The target is the ribonuclease P protein component from Bacillota.

Target sequence: MERMRRRADFRRCYRNGQKLGGRWMVLHLLARHAEGPGVLRVGFTVSRRVGKAVVRNRVKRRLRESLRRWVMGLSLAGDLVVAARPPAAGASYGDLDEEMGRLLRKAVRLGGAQRGGEGEGPV

Starting nanobody, numbered sequentially along the chain: QVQLQESGGGLVQAGGSLRLSCTVSGRGFELAPVGWFRQAAGKGREFVAAMYFLVDQTYHTDSVKGRFTISKDSAKNTMYLQMNSLKPEDTAVYYCAHGYSISFSSNPKYYGNWGQGTQVTVSS

The predicted pose of the binder on its target:
Amino acid sequence: MERMRRRADFRRCYRNGQKLGGRWMVLHLLARHAEGPGVLRVGFTVSRRVGKAVVRNRVKRRLRESLRRWVMGLSLAGDLVVAARPPAAGASYGDLDEEMGRLLRKAVRLGGAQRGGEGEGPV
Amino acid sequence: QVQLQESGGGLVQAGGSLRLSCTVSGRGFELAPVGWFRQAAGKGREFVAAMYFLVDQTYHTDSVKGRFTISKDSAKNTMYLQMNSLKPEDTAVYYCAHGYSISFSSNPKYYGNWGQGTQVTVSS
Repeated sequence: MERMRRRADFRRCYRNGQKLGGRWMVLHLLARHAEGPGVLRVGFTVSRRVGKAVVRNRVKRRLRESLRRWVMGLSLAGDLVVAARPPAAGASYGDLDEEMGRLLRKAVRLGGAQRGGEGEGPV
Repeated sequence: QVQLQESGGGLVQAGGSLRLSCTVSGRGFELAPVGWFRQAAGKGREFVAAMYFLVDQTYHTDSVKGRFTISKDSAKNTMYLQMNSLKPEDTAVYYCAHGYSISFSSNPKYYGNWGQGTQVTVSS
């Protein structure tokens, strides 16, 4: 899991990524095929509407830790932006972690079944 | 890391059947497709079939259509390949593999975690 650094990468993910909304966060996932070990580039957006800097940094740290634990040990590749919604300031870590997993699984249910890769479609 | 272990290979006569199993472990393994590939002597890895644990979507290559069926037991984190009407041409090492992306692909270069393989030998 690597840090997304460029604003252009965030904008591309917002524009072209699959949007998955929840109570406390929104995911923008742009899946990518890669040769070799997969690299997930991740950006976190926590606006000033969430709270003061201490609160925003805490929310960002919790979202990063939750995502890391969900994707740890996977070879997943792509670009992902996690955008905190204002209610995230008051959410427990357990609530954020459960929603992170739910939205990642929803991405599979909505995208993986409907997209063909290179090669063959359904038999 | 997602880990995969195949079993169920062996020697069988043409026209016979085998069932391969692939046990998958690792948190979040269901976030990408799992597939069967095969490698005959002197050849590259060839796509056979793939599926997702989270949805009822399957994929098969044309040469095995109607003879091979991919399935799952989600309670056991296990993918199966039922191989019927086996032909000598089906002789290969069969691998299960876990994809890099939530998107399906039949290309082995888009799979990052591989089992060690199980030999299937079909005699005349």

All structures and effects described here came from computation, and none was measured in an experiment.

Round 1 tried Y110R in the binder's CDR3, where the tyrosine lay against target H33 and A34. The variant was predicted to engage the target about as tightly as the starting design, which remained the template. The arginine gave up those contacts for a hydrogen bond to the target's G36 backbone, apparently an even trade.

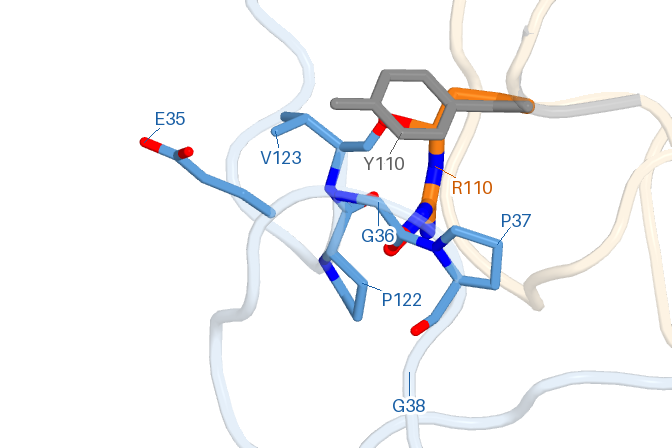
Y110R near target E35, G36 and P37, with the old binder overlaid on the new pose, the old side chain gray, the new one orange and target residues blue. Dashes in these pictures mark polar contacts in a single prediction; the text follows the consensus of the predictions, so the two can differ.

Round 2 made F104P in CDR3. The phenylalanine only grazed target H33 and tail residues such as R115 and E120. Predicted binding held, and the template stayed. Proline was just as loosely engaged, suggesting that the aromatic ring had contributed little.

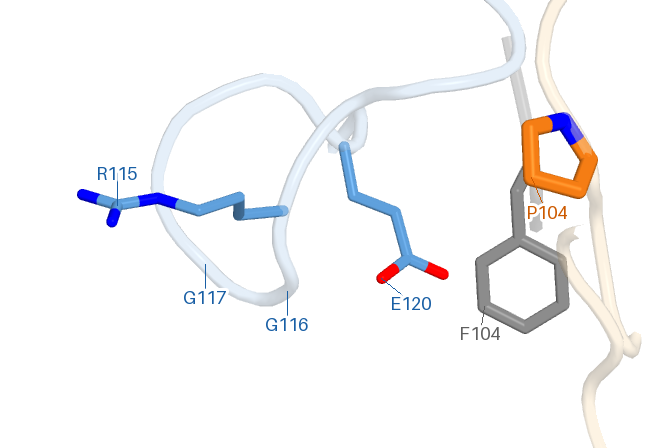
F104P beside target R115, G116, G117 and E120.

Round 3 combined S103L and N113L in CDR3. S103 hydrogen-bonded to target R115, while N113 brushed target S75. Modelled affinity improved, and this variant became the template. L103 settled against target A31, R32, H33 and R115, and binder S101 gained a hydrogen bond to the R32 backbone. L113 merely skimmed target G73. Leucine covering the nonpolar parts of that patch is the likelier explanation, but neither substitution was tested alone.

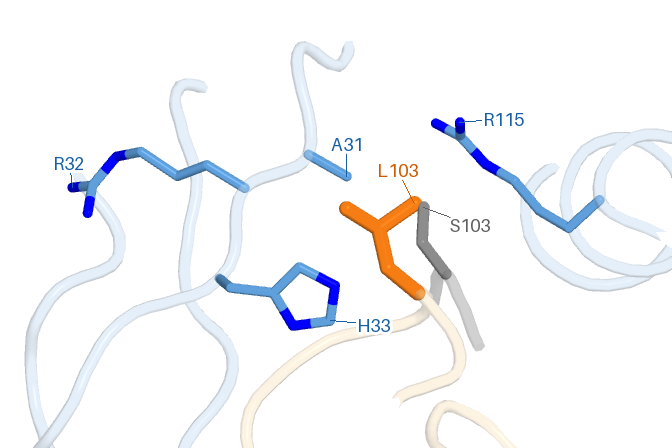
S103L with target A31, R32, H33 and R115.

Round 4 tested V55T in CDR2, where the valine rested on target R109. The variant was expected to bind about as tightly as the template and was not kept. Threonine, similar in shape but more polar, made only faint contact with target V108 and R109, so close packing here seemed dispensable.

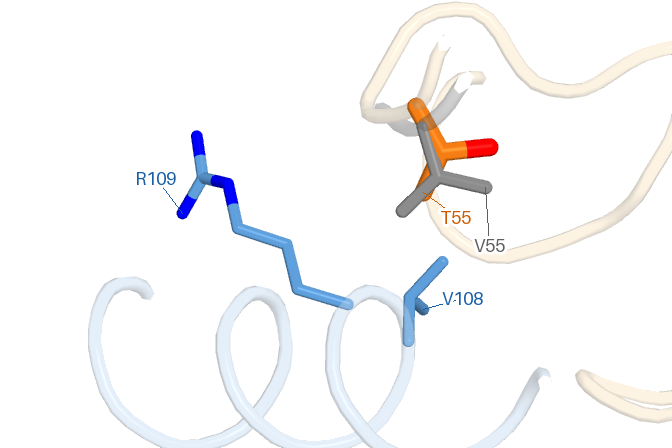
V55T next to target V108 and R109.

Round 5 paired L54I in CDR2 with F104G in CDR3. L54 sat against target R105, V108 and R109, and F104 lightly touched target H33 and G119. Computed binding held, leaving the template unchanged. Isoleucine kept the same partners on the helix, as suits a similar hydrophobe, and glycine stayed peripheral. Again, position 104 appeared not to need its ring.

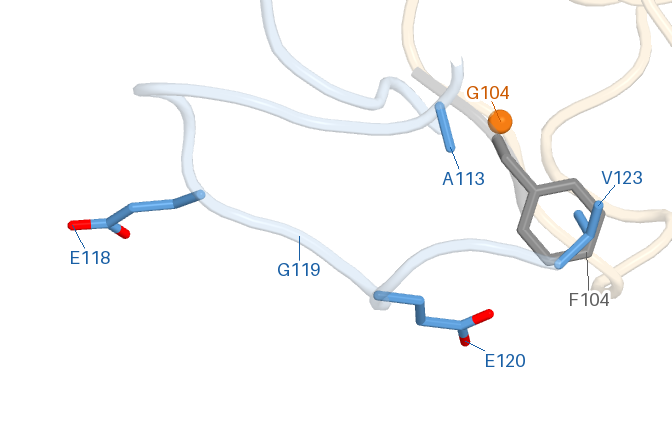
F104G near target A113, E118, G119, E120 and V123.

Round 6 introduced L31E in CDR1 and I102D in CDR3. Binder L31 nestled against target L74, L104 and R105, and I102 against target A31 and V108. Predicted affinity fell sharply, and the pair was dropped. The variant could not be placed reliably on the target, so its contacts are unknown. Burying carboxylates against largely nonpolar surfaces was probably costly, even on this arginine-rich protein, though the loss cannot be assigned to either substitution.

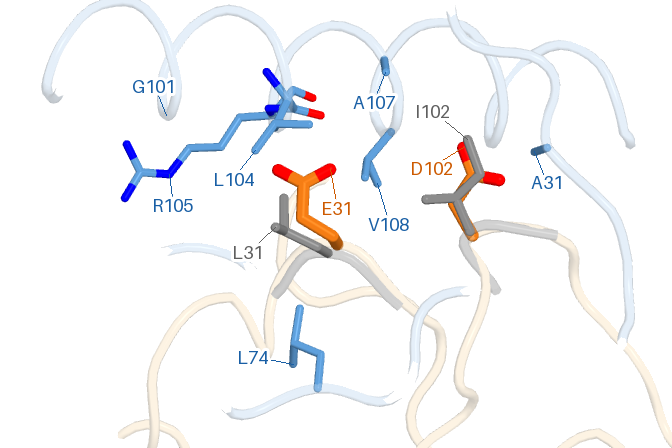
L31E and I102D overlaid on the earlier design's pose, with target A31, L74, L104, R105 and V108.

Round 7 made A32M in CDR1, where the alanine just reached target L76. The variant was modelled as binding less tightly than the template and was set aside. Methionine contacted target L74 and L76, but binder L31 lost L74, and framework V2 lost its backbone hydrogen bond to target G73. The larger side chain may have displaced its neighbours.

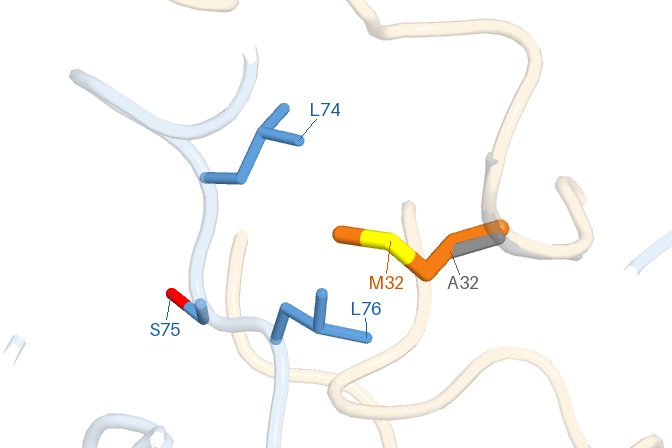
A32M beside target L74, S75 and L76.

Round 8 returned to Y110R, now on the template carrying L103 and L113, where the tyrosine contacted target H33, A34 and E35. Predicted binding improved, making this the new template. R110 kept H33 and formed a salt bridge with E35, which binder K109 gave up. Binder N107 also gained a hydrogen bond to E35, and Y100 gained contact with target A34. The round 3 substitutions may have positioned CDR3 so that arginine could use this acidic residue, which would explain why the same change had been neutral earlier.

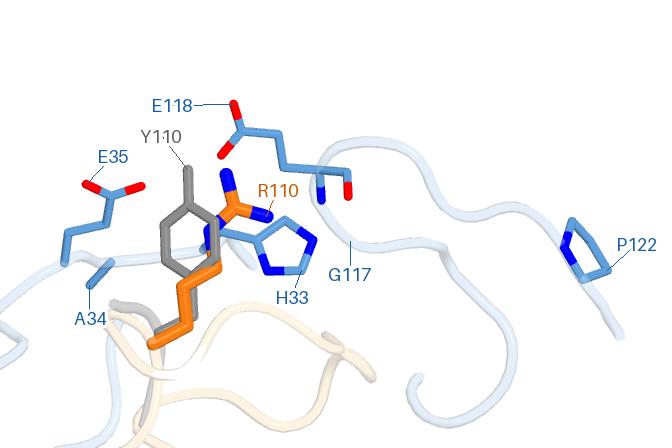
Y110R with target H33, A34 and E35.

Round 9 tried S101K in CDR3, replacing the serine that hydrogen-bonded to the target's R32 backbone. Computed affinity dropped far below the template's, and lysine was not retained. It found no lasting partner, while binder L103 lost target A31 and R32, and Y100 lost target A34. A long, charged side chain probably could not fit where serine had held the loop close.

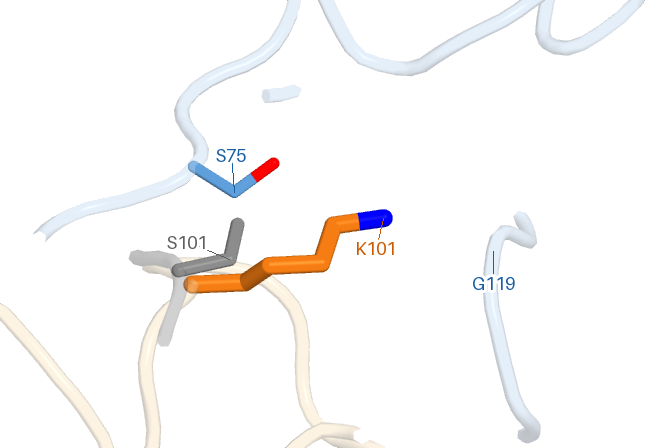
S101K with target S75 and G119, the old binder overlaid on the new pose.

Round 10 replaced the same R32-bonded serine through S101Q. The variant was predicted to engage the target less tightly, so the template stood. Glutamine lay against target H33 and hydrogen-bonded to it, but the R32 bond disappeared, as did binder V2's contacts with target G73 and L74. With both longer residues faring worse, this position appeared to need a small one.

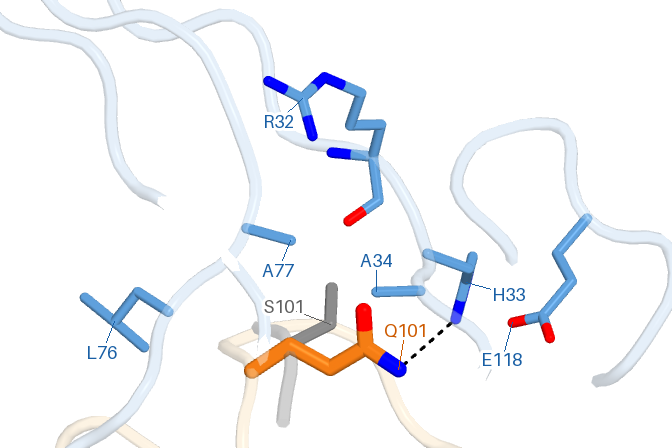
S101Q among target R32, H33, A34, L76 and A77.

Round 11 tested R27Y in CDR1. The arginine formed a salt bridge with target D97 and leaned on W70 and R69, close to the latter's positive charge. Modelled binding held, and the template was kept. Tyrosine contacted target M72 instead, while binder L31 and L54 picked up target W70. New packing and relief of charge repulsion may have offset the loss of the salt bridge and V2's contacts.

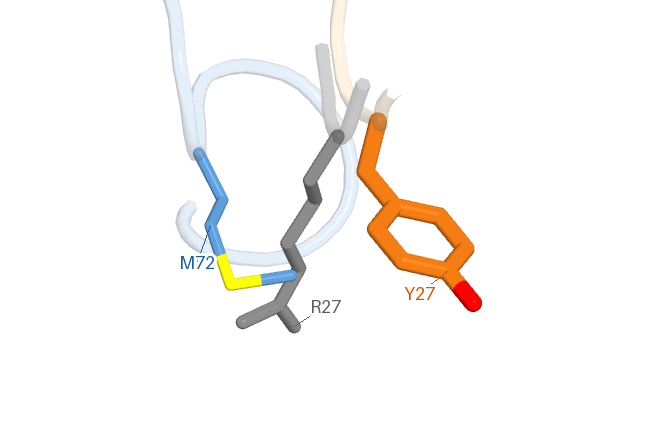
R27Y near target M72, with the old binder overlaid on the new pose.

Round 12 made Q57T in CDR2, where the glutamine only brushed target Q114 and V123. Predicted affinity was retained, with no change of template. Threonine had no consistent contact with the target, as might be expected at the edge of the interface.

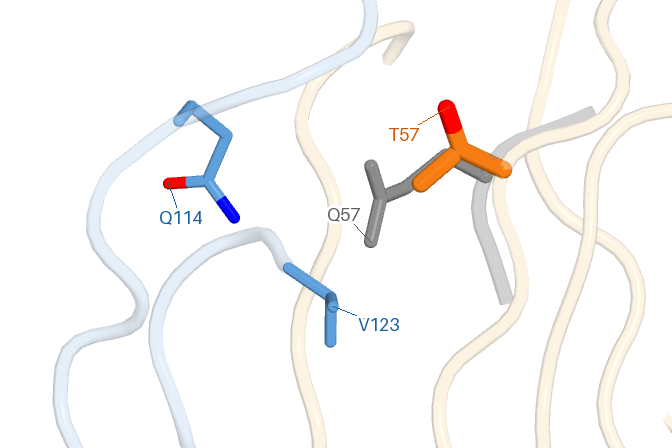
Q57T with target Q114 and V123.

Round 13 tried H98Y in CDR3, where the histidine made slight contact with target L74. The variant was expected to bind less tightly than the template and was discarded. Tyrosine pressed against L74, but binder V2 lost its bond to target G73, and L103 lost contact with target R115. As with A32M, extra bulk near L74 seemed to disturb more than it added.

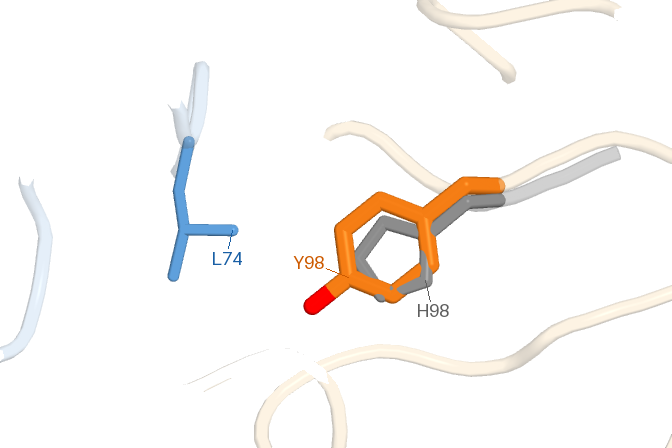
H98Y beside target L74.

Round 14 combined G28Y in CDR1 with S106N in CDR3. G28 grazed target W70 and L74, and S106 had a backbone hydrogen bond with target E120. Computed binding worsened greatly, and neither was carried forward. Both new residues made only glancing contacts, the E120 bond was gone, and binder R27 came away from target R69 and W70. Losing glycine's flexibility may have reshaped CDR1, but the effects of the two substitutions cannot be separated.

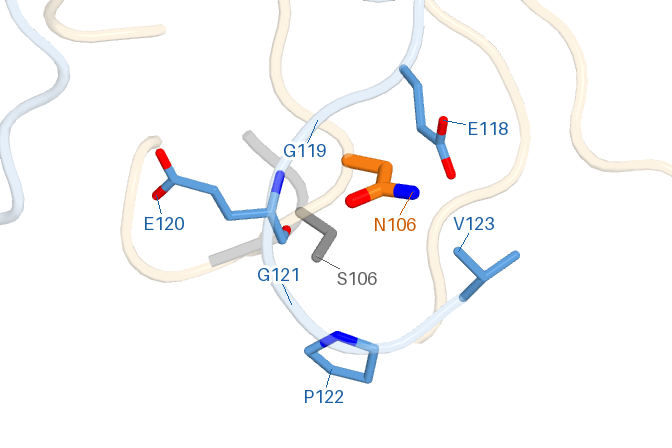
S106N near target E118, G119, E120 and P122.

Round 15 paired I102Y and S105N in CDR3. I102 sat against target A31, V108 and G112, while S105 skimmed target H33 and E120. Predicted affinity diminished, and the template stayed. Y102 hydrogen-bonded to target Q18 and spread across L29, A31, A107, V108 and G111, with N105 remaining marginal. However, binder S101 lost its bond to target R32. The ring may have pushed the loop out of position despite its broader contact, although it was never tested alone.

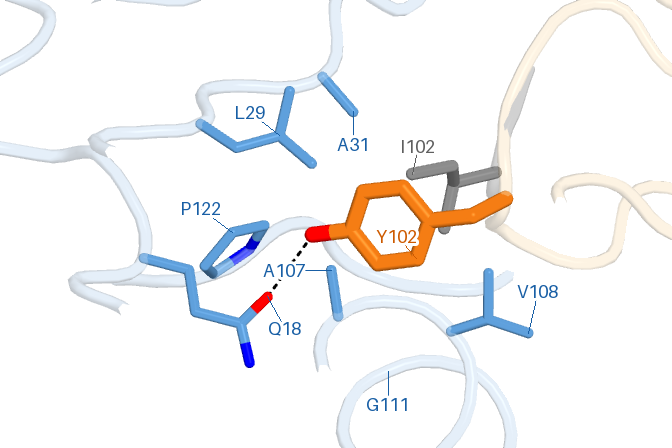
I102Y among target Q18, L29, A31, A107, V108 and G111.

Round 16 introduced L31M in CDR1 and L103Y in CDR3. Binder L31 contacted target L74, L104 and R105, and L103 covered target A31, R32, H33 and R115. The variant was modelled as binding far less tightly than the template and was dropped. M31 exchanged R105 for V108, while Y103 lost R32 and R115 and reached G111. Leucine's shape may have mattered at one or both sites, but these modest shifts do not fully explain so large a loss.

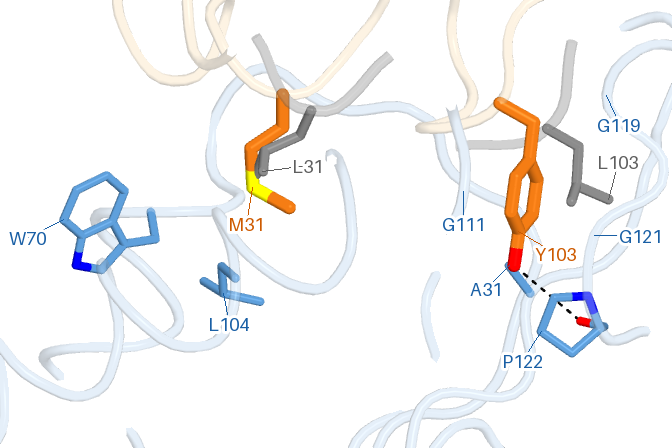
L31M and L103Y with target A31, W70, L104 and G111.

Round 17 made Y100R in CDR3. The tyrosine lay along target A34, G36, P37 and S75, with a backbone-to-backbone hydrogen bond to A77. Predicted binding improved greatly, and the variant became the template. Arginine kept A34, G36 and the A77 bond, released P37 and S75, and hydrogen-bonded to the G36 backbone. A flexible hydrogen-bond donor plausibly suits this loop's exposed carbonyls, and nearby E35 may favor a positive charge, though the contacts only partly account for the size of the gain.

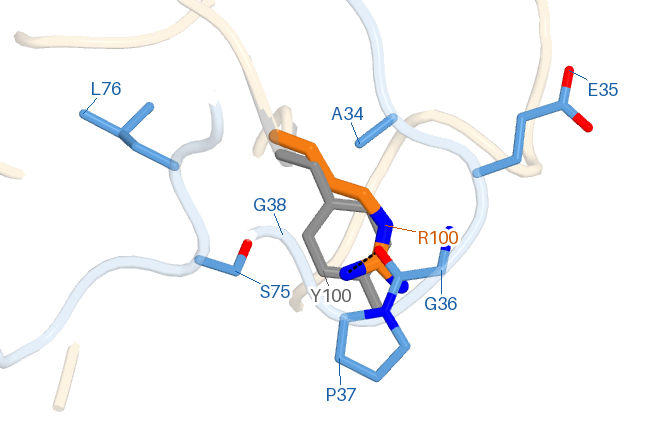
Y100R along target A34, E35, G36, P37 and S75.

Round 18 tested Y59A in CDR2, where the tyrosine made only fleeting contact with target G112. Computed affinity was retained, and the template stayed. Alanine had no persistent partner, suggesting that the ring had added little.

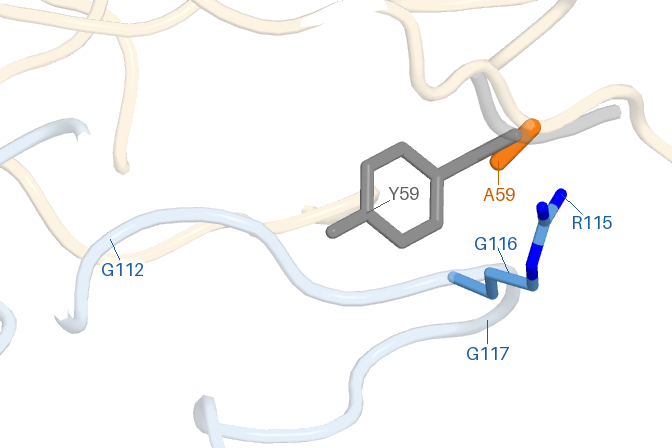
Y59A near target G112, R115, G116 and G117.

The best design overall was the round 17 template, carrying Y100R, S103L, Y110R and N113L. It was predicted to bind far better than the starting nanobody, with a confidently modelled interface.

Final sequence: QVQLQESGGGLVQAGGSLRLSCTVSGRGFELAPVGWFRQAAGKGREFVAAMYFLVDQTYHTDSVKGRFTISKDSAKNTMYLQMNSLKPEDTAVYYCAHGRSILFSSNPKRYGLWGQGTQVTVSS

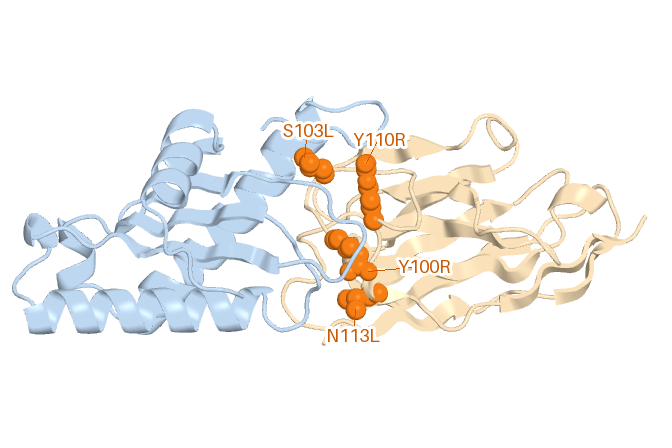
The final complex, with the target pale blue, the binder pale orange and the side chains that differ from the start shown as orange spheres.

The predictions favored a binder whose CDR3 gripped the target's A31 to G36 stretch. That meant arginine at 100 to bond with the G36 backbone, a small serine at 101 for the R32 backbone, and leucine at 103 over A31, R32 and H33. In that setting, arginine at 110 paired with target E35 and, in the final model, E120.

The rest of the modelled interface relied largely on medium-sized aliphatic side chains, with binder L31 against target L74 and L104, I102 against target A31 and V108, and leucine or isoleucine at 54 on the helix bearing V108. Binder Y52 also rested on V108, and E30 formed a salt bridge with target R105, but neither was varied. Binder positions 27, 55, 57, 59 and 104 tolerated the substitutions tried, without gain.

The predictions disfavored longer side chains at binder position 101 and added bulk at 32 or 98, near target L74. Evidence from paired substitutions also argued against acids at 31 and 102, and more tentatively against tyrosine at 28, 102 or 103. New contacts tended not to help when they came at the expense of existing backbone hydrogen bonds to target R32 or G73.